# Fitting a nanobody to an acidic surface

A surface rich in aspartate and glutamate poses a chemical problem. Its carboxylates are well solvated, and a binder that displaces their water must compensate them while also fitting the nonpolar groups nearby. The target here, a DUF2283 domain-containing protein, presents such a surface, largely on its strands.

Target sequence: MKMFYDPEVDALTIILVEDKAEESEEVLPNVIFDYSKDGKVISIEILKAKKTLEALENLNKLLEAVGRP

Starting nanobody (VHH): QVQLVESGGGLVQAGDSLRVSCAGSGFTFRGYVMGWFRQAPGKEREFVASIKPAGITYYADSVRGRFTISRDNAESMMYLQMNSLKPEDTAVYYCAAADPLSGIKLPPGSIDYWGQGTQVTVSS

This is the structural model for those sequences.
């Protein structure tokens, strides 16, 4: 898994598997999945990464609150 | 004042290689999905290849294995290395830039900026 952040455009790229991309989809606002021919997610692109990651962190806090025993 | 300027087109023989280049200015090149399209006389402009900011690539089936797209974000340059050229590769080749939300297949309507084109002619 490789990650790099471009501060000039505030974009985070996560390469999960080095494979050929066949399809791309914005699965959440500013979150893009790239898929192989087999439908595996091979990379993730997060645009406006600082705000987008903050939004995902807040969602995770909600999941933790709901999931408490 | 966005400009995409292609160069490196020319006349070559079948089986030859040729490299075309695209210089981008007036926009944040490193943040765009870049692509190559081509248009032969009397035909519709067709997708050739695309490359995401981080280097993820996609190719039309007709050029897969023969063409290689690349980019240099520091120099705001994109390249298309064309190997094993065939007469059917004869076309005007266009540089294109699209917002990263447009995906990797780059439908023509998703293109924000087009270049003027460079002619590639492959003789038999």
């Amino acid at each position: 898994m490789k990650m790099f952040y471009d501060p000039e455009v505030d974009a985070l790229t996560i390469i999960l598997v080095e494979d050929k991309a066949e399809e791309s989809e914005e699965v959440l606002p500013n979150v893009i999945f790239d898929y192989s021919k087999d439908g595996k997610v091979i990379s993730i692109e997060i645009l406006k990464a600082k705000k987008t990651l903050e939004a995902l962190e807040n969602l995770n806090k909600l999941l933790e609150a709901v999931g408490r025993p | 004042q966005v400009q995409l300027v292609e160069s490196g087109g020319g006349l070559v023989q079948a089986g030859d290689s040729l490299r075309v280049s695209c210089a981008g200015s007036g926009f944040t090149f490193r943040g765009y999905v870049m692509g190559w399209f081509r248009q032969a006389p009397g035909k519709e402009r067709e997708f050739v290849a695309s490359i995401k900011p981080a280097g993820i690539t996609y190719y039309a089936d007709s050029v897969r294995g023969r063409f290689t797209i690349s980019r240099d974000n520091a120099e705001s340059m994109m390249y298309l290395q064309m190997n094993s050229l065939k007469p059917e590769d004869t076309a005007v080749y266009y540089c294109a830039a699209a917002d990263p939300l447009s995906g990797i297949k780059l439908p023509p309507g998703s293109i924000d900026y087009w270049g003027q084109g460079t002619q590639v002619t492959v003789s038999s």

Residues are numbered sequentially along each chain, not by an antibody scheme. All structures and changes in binding described here are predictions, not measurements. Each step makes replacements in the nanobody and is compared with the parent sequence, the best design up to that point.

## Step 1: I56L + T57W

In CDR2, I56 grazes target A21, D34 and S43, while T57 just reaches A21. With both replaced, predicted affinity falls sharply, and the parent sequence stays. No reliable binding arrangement emerges. The bulky tryptophan may be hard to accommodate, but its effect cannot be separated from the leucine's.

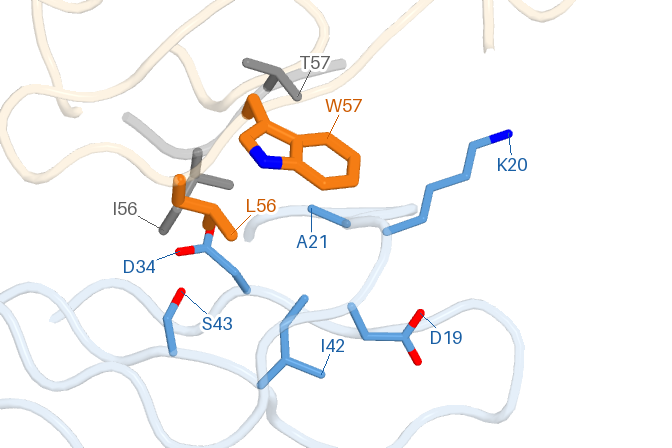
I56L + T57W near target A21, D34 and S43, with old side chains gray, new ones orange and target residues blue. Dashes in these pictures mark polar contacts in a single prediction; the text follows the consensus of the predictions, so the two can differ.

## Step 2: L101K

L101 in CDR3 lies against target E26, I32 and L47. Computed binding goes up with lysine, and this variant becomes the parent sequence. K101 gives up target I32 but keeps E26 and L47, adding a salt bridge to E26 and a hydrogen bond to target N30. Lysine probably suits this mixed patch because its methylene groups supply nonpolar contact while its amine serves the polar neighbors.

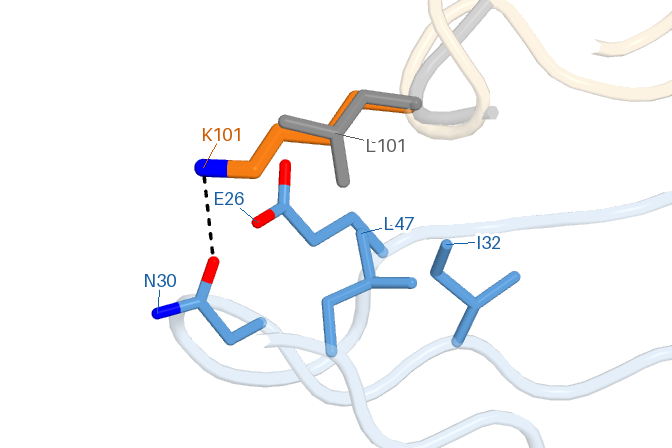
L101K with target E26, N30, I32 and L47.

## Step 3: P100I

P100 in CDR3 rests against target L47. Isoleucine brings a large fall in predicted affinity and is discarded. The variant has no dependable placement on the target. Proline restricts backbone rotation, so removing it may loosen a loop shape that the interface needs.

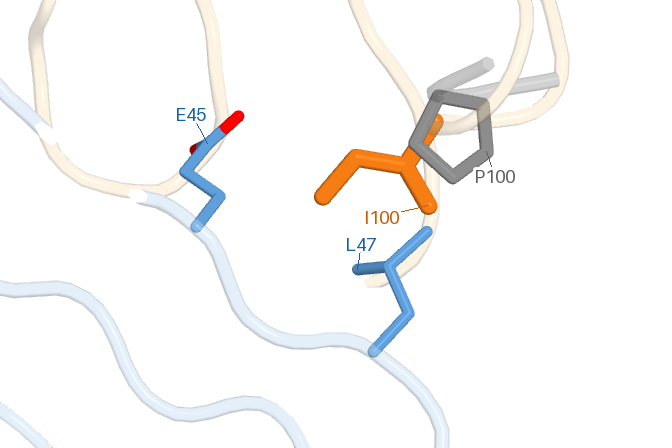
P100I near target E45 and L47.

## Step 4: R30W + Y58N

R30 in CDR1 forms a salt bridge with target D6 and touches E8 and V9; Y58 in CDR2 lies against target E22. Computed binding goes down steeply, leaving the parent sequence in place. The model cannot settle on a complex. Losing the charge pair, losing the tyrosine ring or adding tryptophan's bulk could each contribute.

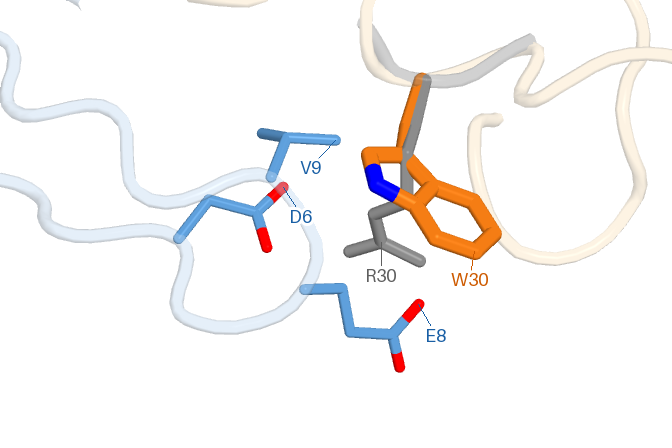
R30W near target D6, E8 and V9, with the variant laid onto the earlier design's pose.

## Step 5: I56F

This step changes only I56, which lightly contacts target A21, D34, S43 and E45. Predicted affinity falls a long way, and the replacement is dropped. F56 does contact target I15 and S43, and nanobody Y58 gains a hydrogen bond to target E22. These gains do not explain the result, a reminder that added contacts need not mean a better fit.

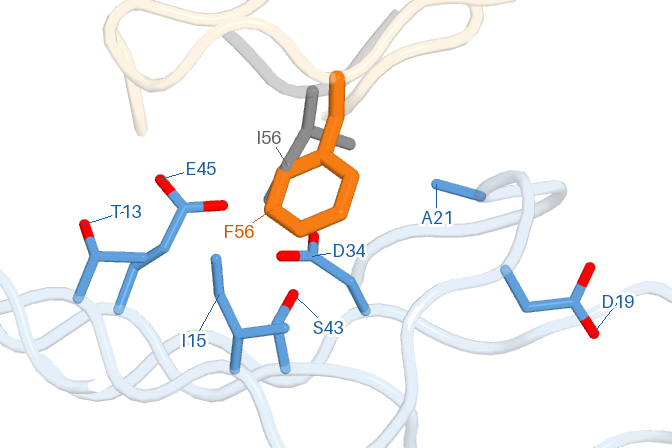
I56F among target I15, A21, D34, S43 and E45.

## Step 6: I104H + K105N

In CDR3, I104 covers target E23 and S24, and K105 forms a salt bridge with E23. The pair sends computed binding far down and is not kept. No trustworthy complex is obtained. Giving up a nonpolar contact and a complementary charge together plausibly weakens this loop's hold.

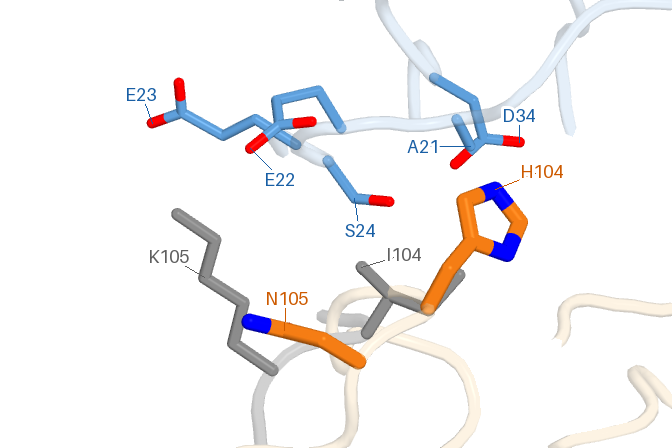
I104H + K105N near target E22, E23 and S24.

## Step 7: R30K

Here lysine replaces R30, which pairs with target D6 and touches E8 and V9. Predicted affinity falls, so arginine stays. K30 forms salt bridges with both D6 and E8 but no longer contacts V9. Positive charge alone appears insufficient here; the geometry of the side chain may matter more.

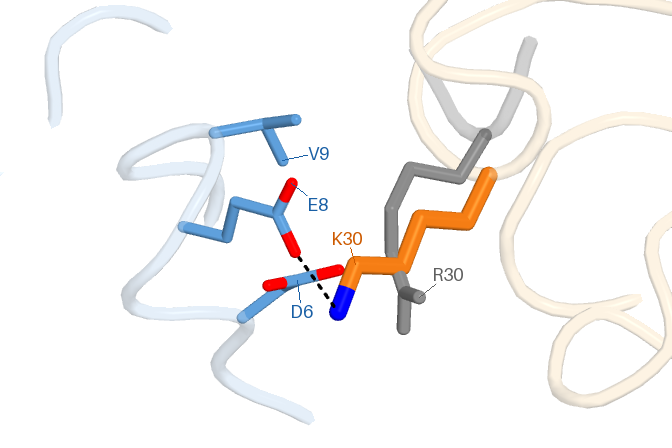
R30K with target D6, E8 and V9.

## Step 8: T57S + Y58D

T57 brushes target A21, and Y58 rests on target E22. Computed binding goes down markedly, and the parent sequence is retained. S57 makes no lasting contact, while D58 only skims target K20 and A21.

The changes spread: nanobody K52 loses its hydrogen bond to target S24, and I104 and K105 lose target E23. New contacts, including a salt bridge from nanobody D61 to target K20, evidently do not compensate. Repulsion between the new aspartate and target E22 is a possible cause, though neither replacement is tested alone.

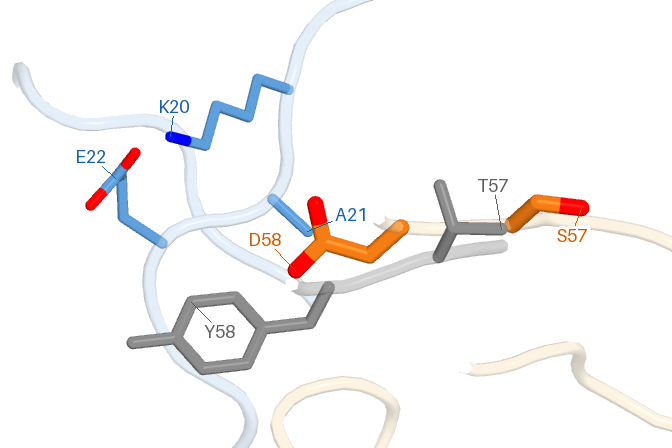
T57S + Y58D near target K20, A21 and E22.

## Step 9: R30N + K105R

R30 pairs with target D6 and touches E8 and V9, while K105 pairs with target E23. Predicted affinity rises, and both replacements enter the parent sequence.

Nanobody N30 hydrogen-bonds to target D6 and E8, and nanobody T28 now contacts E8. R105 forms salt bridges with target E22 and E23 and a hydrogen bond to the E22 backbone. An amide can satisfy carboxylates without carrying charge, and arginine's broad guanidinium can serve several acceptors. Either replacement, or both, may account for the gain.

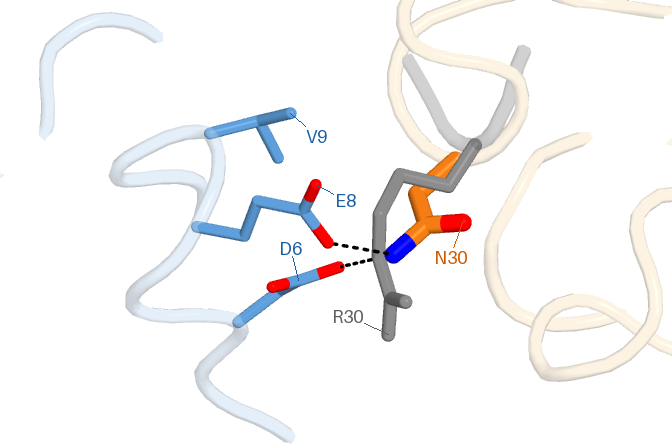
R30N with target D6, E8 and V9.

## Step 10: P100I

Isoleucine is tried in the new parent sequence, where P100 still touches target L47. Computed binding goes down, and proline remains. I100 keeps the L47 contact and nanobody N30 gains one with target V9, but nanobody K101 no longer nestles against target N30. This disturbance next door fits the idea that proline positions the loop.

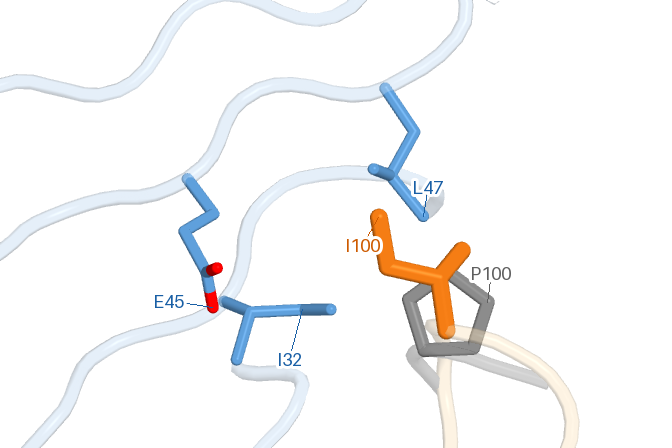
P100I near target I32, E45 and L47.

## Step 11: P53R

P53 in CDR2 makes only a glancing contact with target E45. With arginine, predicted affinity rises, and the replacement is carried forward. R53 lies against target D6, V9 and A11 and forms a salt bridge with E45, although nanobody K52 loses its hydrogen bond to target S24. The long side chain probably helps by covering unused surface while bringing a positive charge to a carboxylate.

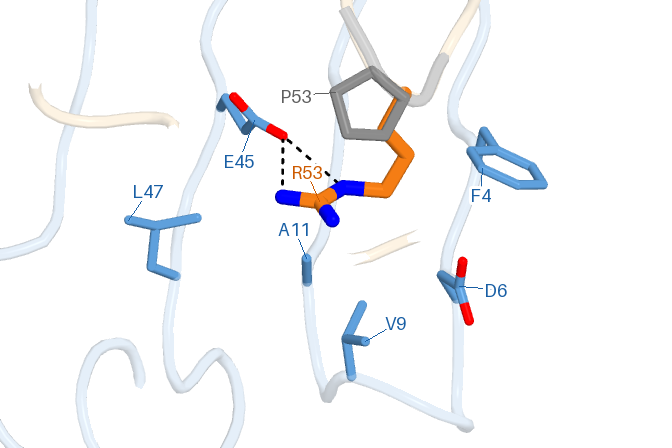
P53R with target D6, V9, A11 and E45.

## Step 12: V33T + A54V

V33 in CDR1 has no persistent contact with the target, and A54 in CDR2 touches target T13. Computed binding holds about level, so the parent sequence stands. T33 likewise stays clear of the target, V54 keeps T13, and nanobody R53 loses target A11. The pair seems to add little to the interface.

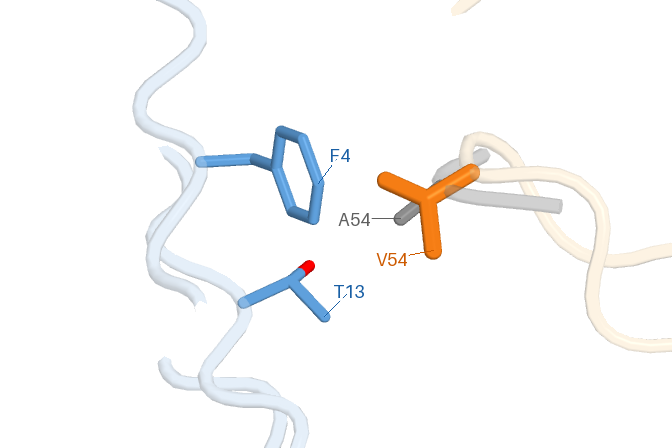
A54V near target F4 and T13.

## Step 13: P100K

Lysine now replaces P100 beside target L47. The fall in predicted affinity is large, and the variant is set aside. K100 still touches L47 but forms no salt bridge, while nanobody I56 gains contact with target S43. The contacts hardly explain so large a loss; as with isoleucine, the missing backbone restraint is a plausible cause.

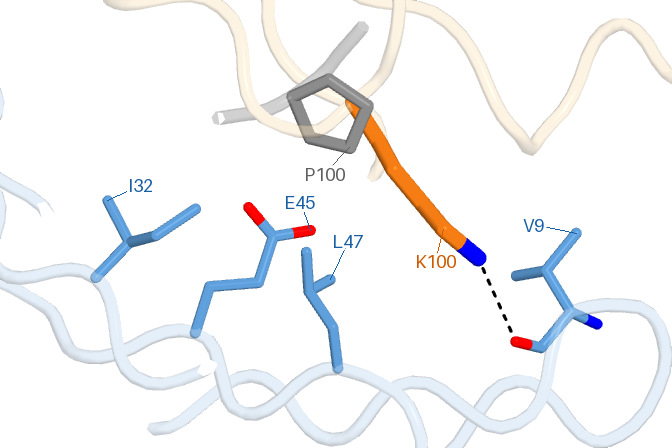
P100K near target V9, I32, E45 and L47.

## Step 14: A54V

A54, in contact with target T13, is replaced on its own. Predicted affinity is essentially unchanged, and alanine is retained. V54 reaches target F4 as well as T13, but nanobody R53 again loses target A11. One small nonpolar contact may simply be traded for another.

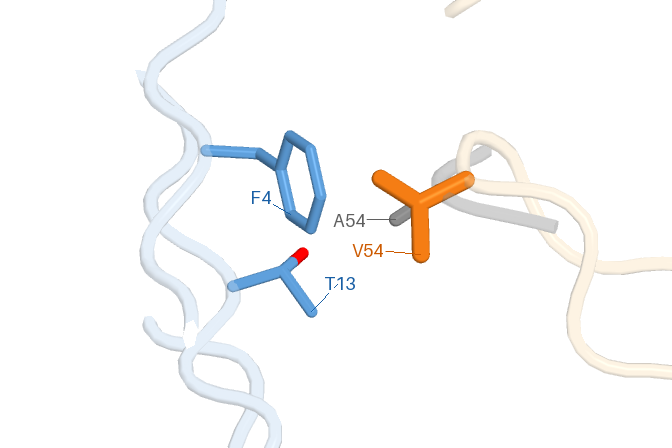
A54V with target F4 and T13.

## Step 15: S110K

S110 in CDR3 makes no regular contact with the target. Lysine leaves computed binding about where it was and is not adopted. K110 also fails to engage the target, suggesting that extra positive charge does little without a partner in reach.

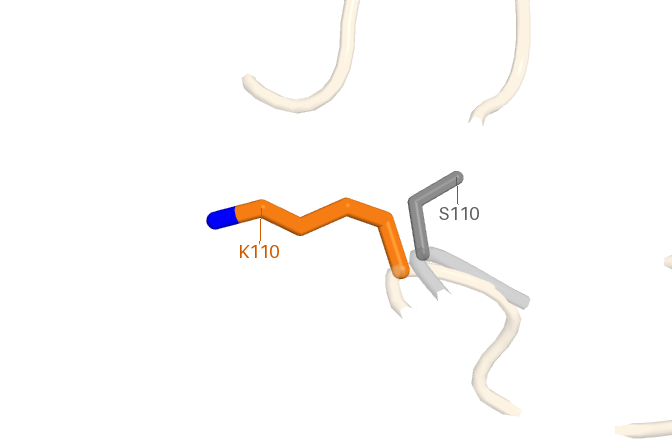
S110K, with no target residue close enough to be drawn.

## Step 16: K101Y + R105K

K101 contacts target E26, N30 and L47, with a salt bridge to E26; R105 engages target E22 and E23. Predicted affinity falls, and the parent sequence is kept.

Y101 preserves the contacts and the hydrogen bond to target N30 but cannot form the salt bridge, and K105 holds only E23. Nanobody I56 gains contacts with target D34 and S43, and T57 a backbone hydrogen bond with target A21. The lost charge pairs probably outweigh these, though the two replacements cannot be judged separately.

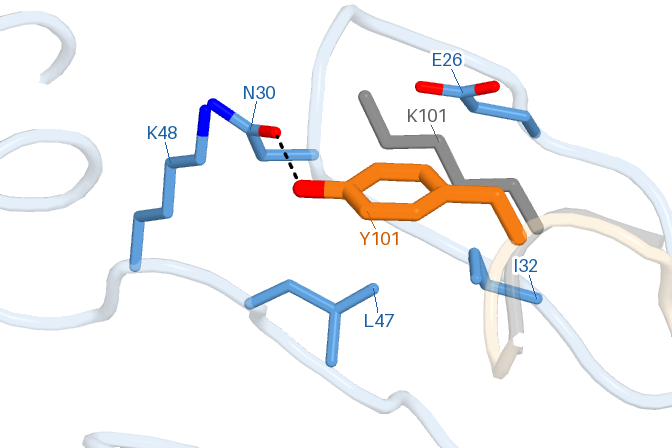
K101Y with target E26, N30, I32 and L47.

## What this target asks of a binder

The best design carries R30N + P53R + L101K + K105R. Its predicted affinity is far above that of the start, and its interface is modelled with confidence.

Final sequence: QVQLVESGGGLVQAGDSLRVSCAGSGFTFNGYVMGWFRQAPGKEREFVASIKRAGITYYADSVRGRFTISRDNAESMMYLQMNSLKPEDTAVYYCAAADPKSGIRLPPGSIDYWGQGTQVTVSS

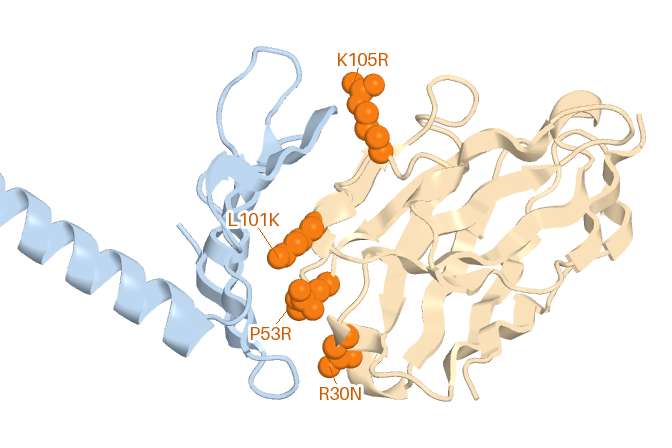
The whole final complex, with the target pale blue, the binder pale orange and side chains that differ from the start as orange spheres.

The predictions favor long, positive side chains placed directly at carboxylates: nanobody K52 at target D34 and E45, R53 at E45, K101 at E26, and R105 at E22 and E23. At target D6 and E8, the best design uses a neutral hydrogen-bond donor, nanobody N30, although its benefit is seen only together with R105.

Nonpolar contacts complete the modelled interface: nanobody P100 against target L47, I104 against E23 and S24, Y58 against E22, and alanine or valine at position 54 against T13.

The predictions argue against replacing nanobody P100, or placing phenylalanine at position 56 or lysine at 30. Paired replacements that remove Y58, or I104 and K105, also fare poorly. Positive charge appears useful where it meets an acidic partner without disturbing the loop that carries it.